The target is an ABM domain-containing protein from Actinomycetes, with this sequence: MSYVLRAEWTIGEGHTDTVLKALAELGPLSRREPGNKIYQPYQAPDRPDVIHIFEVYEDESAFQAHIDSDHYQRLVIGTVAPLLVDRQRAVFHTLDL

Our starting design is a minibinder of 80 residues: GPPLSDEEWAEFVAVFARIARERRPEFRALTDEQLAAQVEVFFRKKLGPDFREKIGGRREEYVAEYREKFLAYMRRIYGQ

Here is the predicted structure of the unmutated complex.
């Protein structure tokens, strides 16, 4: 059983390029975490101001390590959050089928 | 009644900024500009584009009604 996150960031007007630059740094750092299995941002072609992130971690404590990491605190909290007008996320578990 | 002037809006925003900083240490690192922007986003979403007119002379009523809802919104944006 793996711990799944689906995140959605709605970016304020004029800030999409800045958020994408932050994600270009955040993605590789997140994928190098020992407990990370997937870290994949994506967007719809007609909604570039809405970023979705599909994330998979070995377990909840691996996700906690992600949010406690220096790169999460610097890039998500320090850079991205002030530029958002909405933020949603949901937690799921993988099914072993 | 008449919409909030720019000065009245700034006073209203300052009330929410103070509440956020007093209630949650993690919001103390935010600049005045960042907090003001988030108050505006919040009230535009709750009340629509005419939010300054809808608040009008009832600022204290709107503070009482929305202070906890604003804090919940801010926690969602800056989420732990």
């Amino acid at each position: 059983m793996s711990y799944v996150l689906r995140a959605e960031w709605t970016i304020g007007e004029g800030h999409t390029d800045t958020v994408l630059k932050a994600l270009a740094e955040l993605g590789p750092l997140s994928r190098r975490e020992p407990g990370n299995k997937i870290y994949q941002p994506y967007q719809a072609p007609d909604r570039p101001d809405v970023i979705h992130i599909f994330e998979v971690y070995e377990d909840e404590s691996a996700f906690q390590a992600h949010i406690d990491s220096d790169h999460y605190q610097r890039l998500v909290i320090g850079t991205v959050a002030p530029l958002l007008v909405d933020r949603q996320r949901a937690v799921f578990h993988t099914l072993d089928l | 009644g008449p919409p909030l002037s720019d000065e009245e809006w700034a006073e209203f925003v300052a009330v929410f900024a103070r509440i956020a900083r007093e209630r949650r240490p993690e919001f103390r690192a935010l600049t005045d500009e960042q907090l003001a922007a988030q108050v505006e986003v919040f009230f535009r979403k709750k009340l629509g584009p005419d939010f300054r007119e809808k608040i009008g002379g009832r600022r204290e009523e709107y503070v009482a009604e929305y202070r906890e809802k604003f804090l919940a919104y801010m926690r969602r944006i800056y989420g732990q």

The site is a stretch of the target where a helix bearing A81 and P82 leads through L84 into a strand bearing V85, D86 and R87. The binder meets it with helix 3, which supplies Q34, Q38, V41 and K45, and helix 5, which supplies R76, I77 and Y78. All structures and binding effects here are computed, not measured, and may be mistaken. Each variant is built on, and compared with, the best design so far, which I'll call the template.

We begin with R76Y, which is predicted to bind more loosely than the template. In helix 5, the binder's R76 forms a salt bridge with target D86. With tyrosine there, the binder cannot be placed reliably, so we have no new contacts to read. Losing the positive charge opposite an aspartate is a plausible cause.

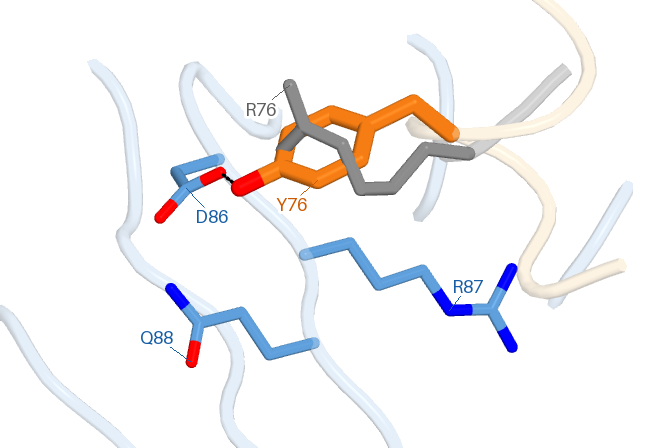
R76Y near target D86, R87 and Q88, with the old side chain gray, the new one orange and target residues blue. Here and below, any dashes link polar atoms that lie close in one sampled model; a bond that most other predictions lack is treated as absent in the text.

The Q38W variant shows essentially unchanged predicted binding. The binder's Q38 hydrogen bonds to the backbone of target L84, whereas tryptophan lies against target A81 and P82, and the pose shifts. Binder Q34 and Y73 gain hydrogen bonds to the target backbone, but binder K45 loses its own, along with its salt bridge to target D86. Gains and losses may cancel, and the template stays.

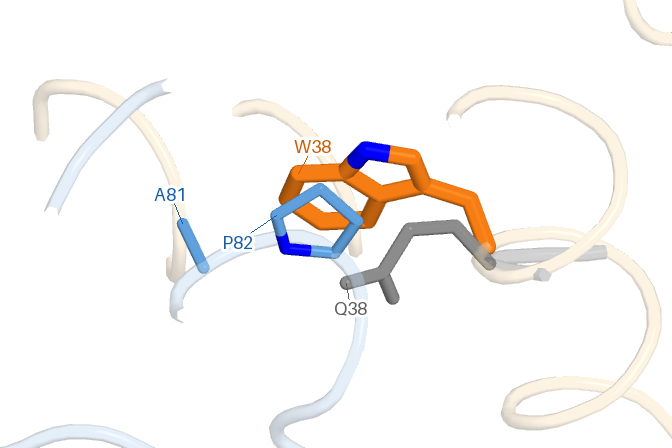
Q38W with target A81 and P82, the old binder overlaid on the new pose.

Binding with R28A is expected to hold. This position, in the binder's helix 2, makes no lasting contact with the target as arginine or as alanine. Binder K45 loses its hydrogen bond to the backbone of target V85, apparently at little cost. We keep R28.

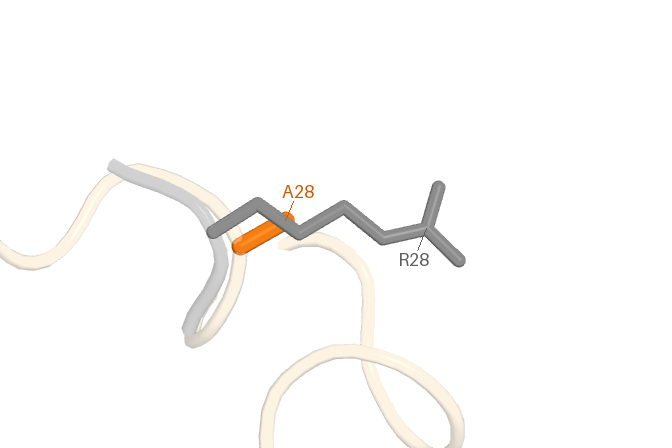
R28A, with no target residue near enough to draw.

The Q38R mutant should, by prediction, bind much as the template does. Arginine keeps the hydrogen bond to the backbone of target L84 and also reaches that of P82. Perhaps offsetting this, binder Q34 comes off target P82 and binder K45 loses its bond to target V85. The mutation is left behind.

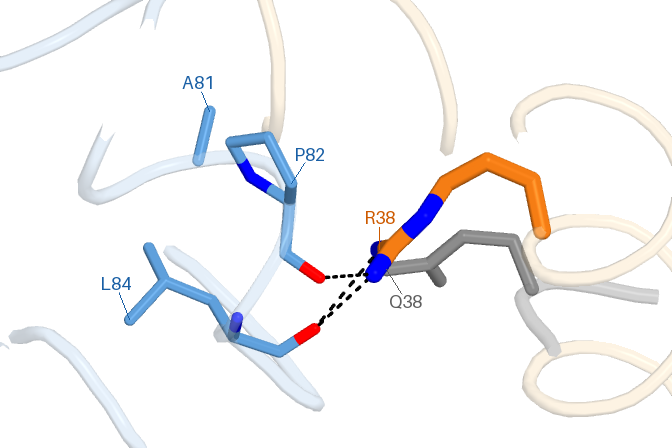
Q38R with target A81, P82 and L84.

Computationally, the binder carrying R76L binds less well than the template. Leucine cannot replace arginine's salt bridge to target D86, and no dependable pose emerges. An aromatic and an aliphatic side chain have now both fallen short, which suggests that this template benefits from the charge.

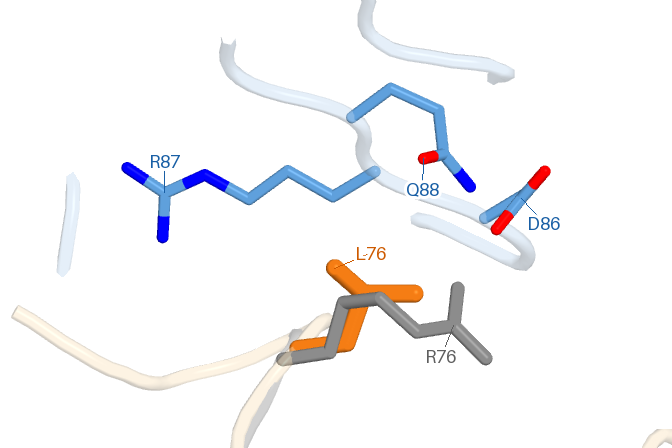
R76L with target D86, R87 and Q88.

With Q80K, the modelled grip is about the same. The binder's last residue, in a loop, hydrogen bonds through its backbone to target R89, and lysine preserves that bond. It adds a contact with target I67, while binder K45 loses its salt bridge to target D86. The template is unchanged.

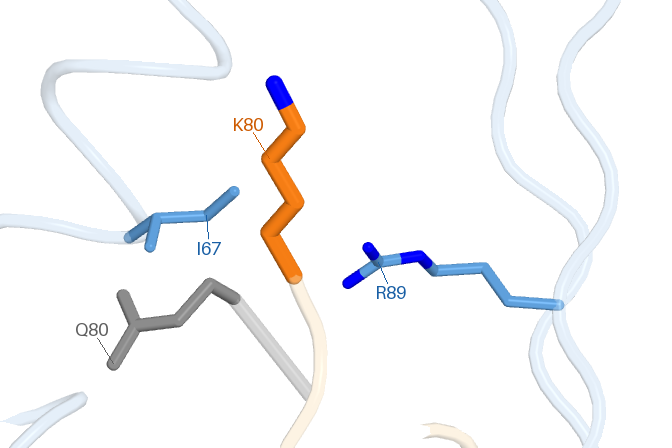
Q80K with target I67 and R89.

For Q80I, the prediction is tighter binding. The hydrogen bond to target R89 disappears, and isoleucine has no persistent target contact of its own. Nearby, however, binder I77 now rests against target L84 and V85. The benefit may therefore be indirect, with helix 5 seating more closely. Q80I goes into the template.

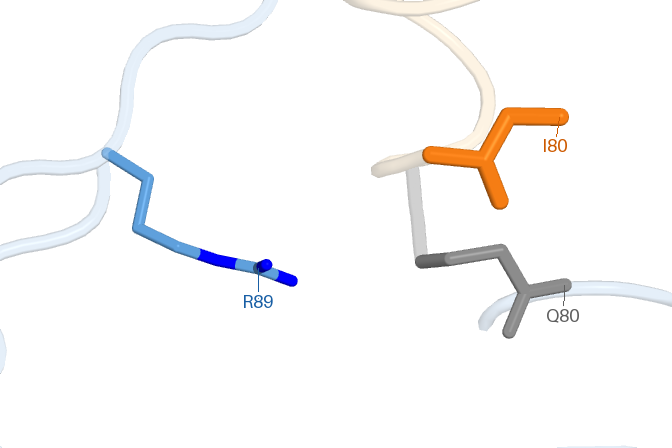
Q80I with target R89.

The Q38W variant, built on this new template, shows sharply reduced predicted binding. Glutamine's hydrogen bond to target L84 is given up, and the binder finds no convincing placement. This mutation was neutral before Q80I, so its effect depends on the rest of the binder, though the contacts don't tell us why.

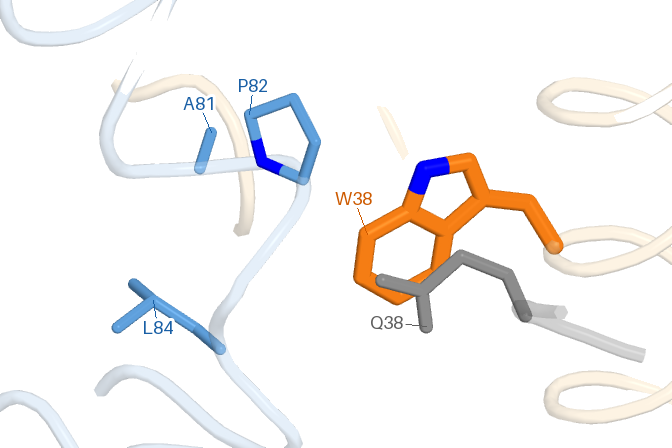
Q38W with target A81, P82 and L84.

Predicted binding with Y73H improves. In the binder's helix 5, tyrosine only grazes target L84 and V85, and histidine only grazes V85. A smaller ring may fit more easily beside the target's strand, but such faint contacts don't explain the gain. We carry Y73H forward with Q80I.

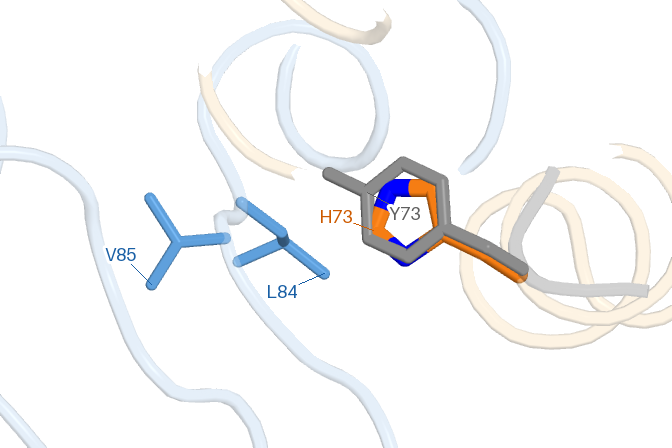
Y73H with target L84 and V85.

The Y78R mutant is expected to bind far less avidly than the template. The binder's Y78 lays its ring against target A81, and with arginine the pose becomes uncertain. Alanine offers just a methyl group, so a flexible, charged side chain is probably a poor substitute for a ring covering that nonpolar spot.

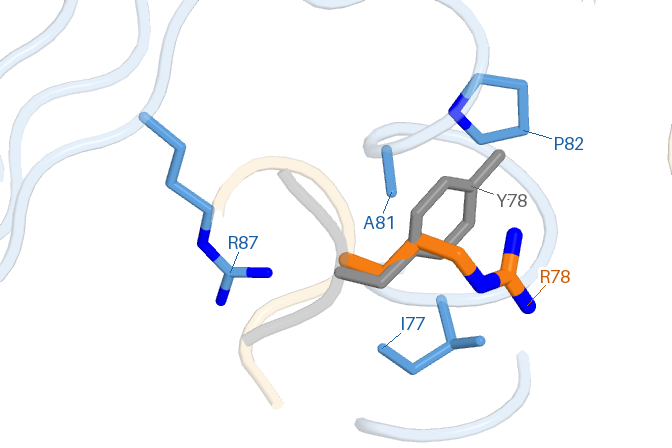
Y78R with target I77, A81, P82 and R87.

In the calculation, the binder carrying R76M compares unfavorably with the template. Methionine still touches target D86, but simple packing replaces the salt bridge. As with tyrosine and leucine, the likely lesson is that the charge pair is worth having in the templates seen so far.

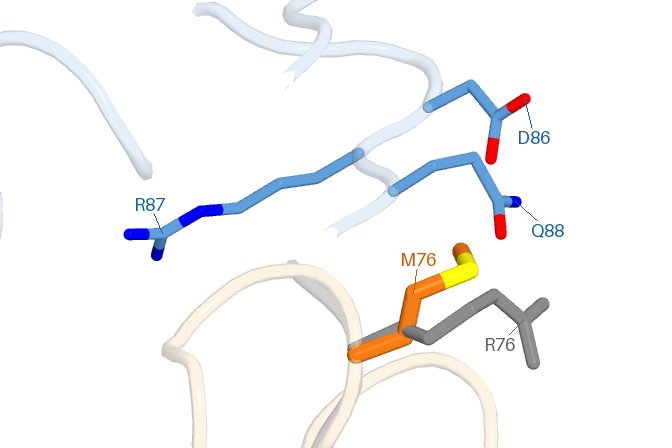
R76M with target D86, R87 and Q88.

With V41P, the binder is predicted to grip the target worse. Both valine and proline contact target V85, but binder K45, a turn further along helix 3, loses its hydrogen bond to that residue's backbone. Proline lacks the amide hydrogen that a helix relies on, so it may distort this segment.

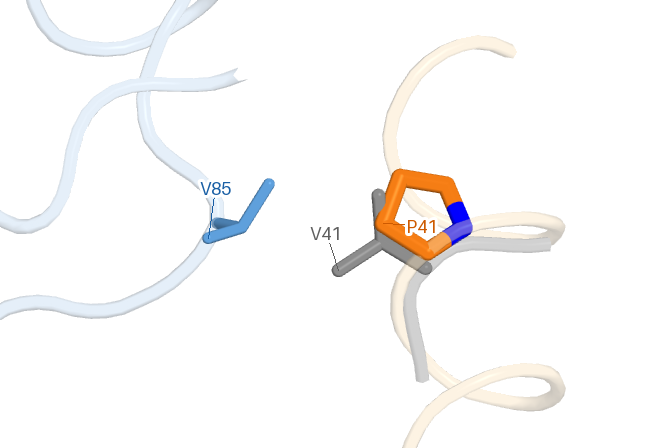
V41P with target V85.

Next is Q38W on the template containing Y73H, and it is predicted to bind more tightly. Tryptophan again trades the hydrogen bond to target L84 for contact with A81 and P82, a natural surface for a broad ring. Binder Q34 moves from target P82 to hydrogen bond with the backbone of G78, binder V41 moves from target V85 to L83, and binder K45 loses its bond to V85. Only Y73H distinguishes this from the previous tryptophan variant, so histidine seems to make the arrangement favorable. Q38W joins the template.

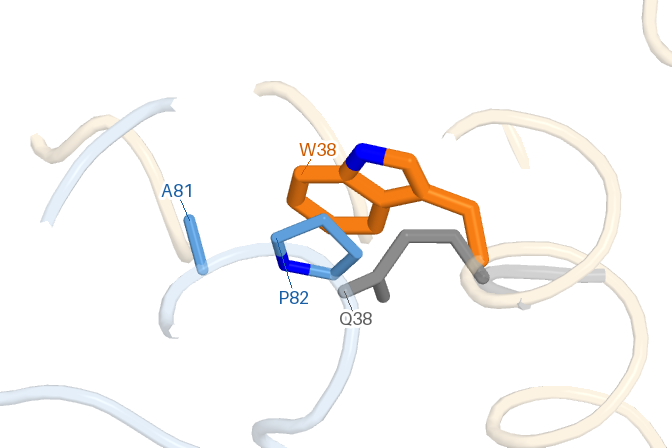
Q38W with target A81 and P82, the old binder overlaid on the new pose.

The R76T+I77L variant shows greatly reduced binding in the prediction. In the template, binder R76 now merely brushes target D86 and R87. Binder I77 sits among target A81, L84, D86 and R87, and its backbone hydrogen bonds to R87. The variant has no trustworthy pose. Reshaping so well embedded a side chain could be costly, and threonine is a weak helix former, but we cannot separate the two effects.

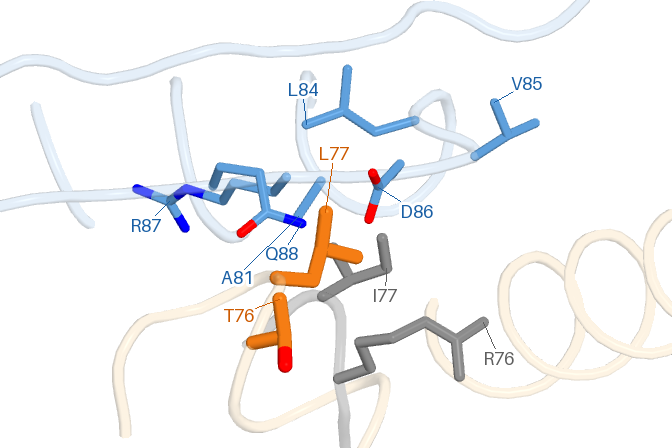
R76T+I77L with target A81, L84, V85, D86, R87 and Q88.

Binding with W38M+R76M is computed to improve. Binder M38 keeps tryptophan's contact with target P82 but releases A81, while binder M76 settles against target D86. Around them, binder Q34 picks up target P82, binder R44 reaches target E13, and binder Y78 regains target A81. The slimmer residue at 38 may make room for its neighbors. R76M was unfavorable earlier, but here arginine has no salt bridge left to lose. Neither mutation can take the credit alone, and both enter the template.

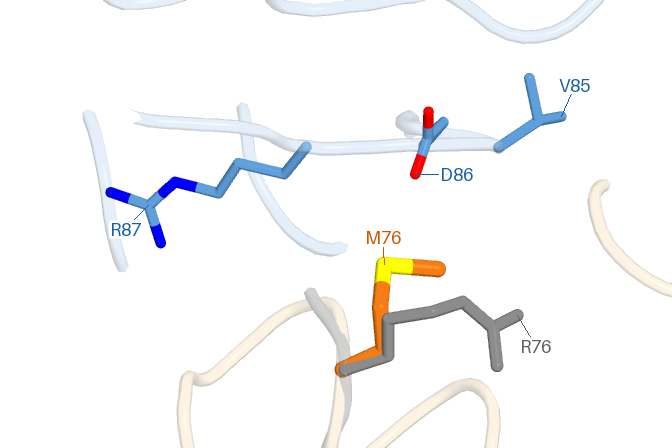
The R76M mutation with target V85, D86 and R87.

The Y78F mutant is expected to bind just about as the template does. Either ring lies against the target's I77 and A81, which suggests that the ring matters more than the hydroxyl. Binder H73 loses the hydrogen bond it now makes to the backbone of target L84, without evident penalty. We keep tyrosine.

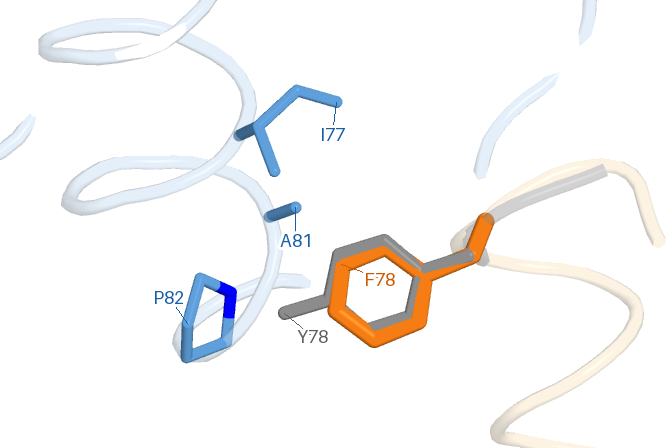
Y78F with target I77, A81 and P82.

Computationally, the binder carrying V41A+M76R binds far less well than the template. Alanine retains target V85 but loses L83, while arginine restores the salt bridge to target D86 and touches R87. Binder K45 also pairs with D86, though it leaves V85. Meanwhile, binder Q34 loses its bond to target G78, and binder R44 parts from target E13. We can't assign the loss to either mutation, but added salt bridges apparently fail to make up for the contacts given away.

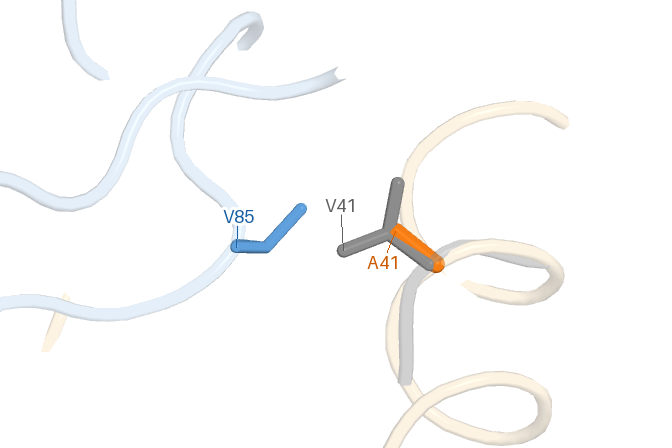
The V41A mutation with target V85, the old binder overlaid on the new pose.

With V41T, the modelled grip weakens. Valine contacts target L83 and V85, whereas threonine keeps L83, drops V85 and hydrogen bonds to the backbone of P82. Binder R44 loses target E13, and binder H73 loses its bond to target L84. Since threonine is nearly valine's shape, this position seems to prefer a fully nonpolar side chain.

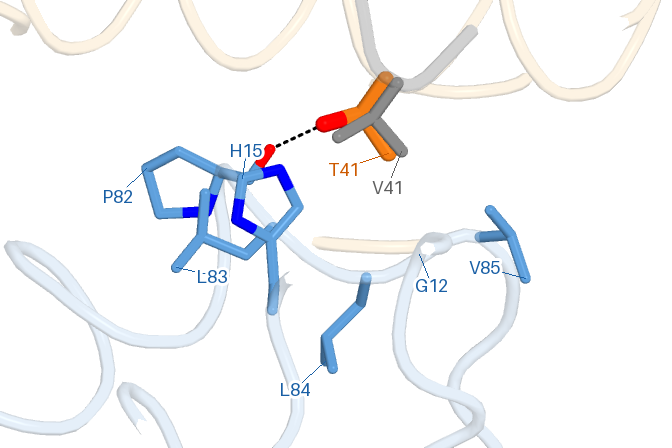
V41T with target G12, H15, P82, L83, L84 and V85.

For Q34E, the prediction is much looser binding. The binder's Q34 rests on target G78 and P82 and hydrogen bonds to the G78 backbone. With glutamate, no reliable pose is found. Glutamine's amide can donate a hydrogen bond to a backbone carbonyl and a carboxylate cannot, so the mutation probably replaces that bond with an unsatisfied charge.

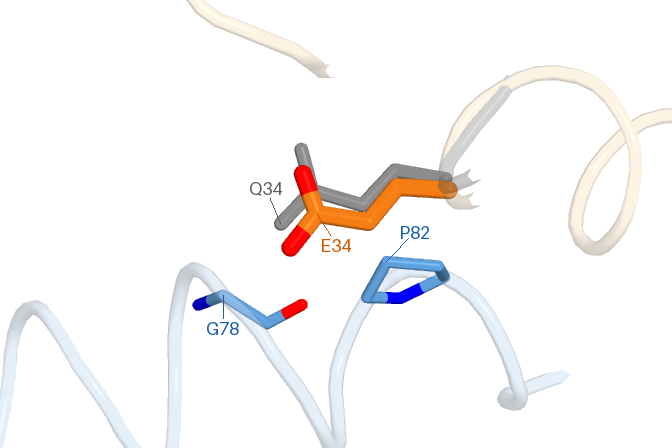
Q34E with target G78 and P82, the variant overlaid on the earlier design's pose.

The best design overall carries Q38M+Y73H+R76M+Q80I and is predicted to bind far better than the start, with a confidently modelled interface. Here is its sequence: GPPLSDEEWAEFVAVFARIARERRPEFRALTDEQLAAMVEVFFRKKLGPDFREKIGGRREEYVAEYREKFLAHMRMIYGI

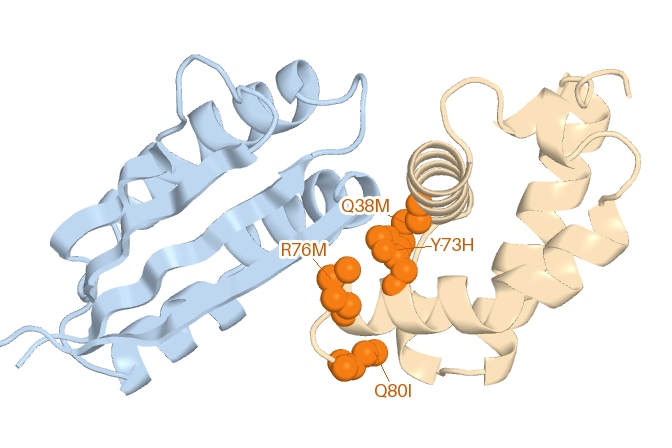
The whole final complex, with the target pale blue, the binder pale orange and side chains that differ from the start as orange spheres.

So what does this target want from a binder? The predictions favor largely nonpolar coverage from the target's I77 through V85, supported by hydrogen bonds to its backbone. On the binder's helix 3, that means glutamine at 34 for target G78, a nonpolar residue such as methionine at 38 over target P82, and valine at 41 against target L83 and V85. Binder R44 and K45 add contacts with target E13 and V85, respectively.

On helix 5, they favor histidine at 73 beside target L84, isoleucine at 77 between the target's helix and strand, and an aromatic ring at 78 over target A81. Isoleucine at the binder's position 80 appears to help indirectly. Binder position 76 depends on context: arginine is preferred in the earlier templates, where it pairs with target D86, while methionine serves alongside M38.

In the binder, the predictions argue against glutamate at 34, arginine at 78, proline or threonine at 41, and the pairs R76T+I77L and V41A+M76R. They also call for care with tryptophan at 38, which can be neutral, harmful or helpful depending on the template that receives it.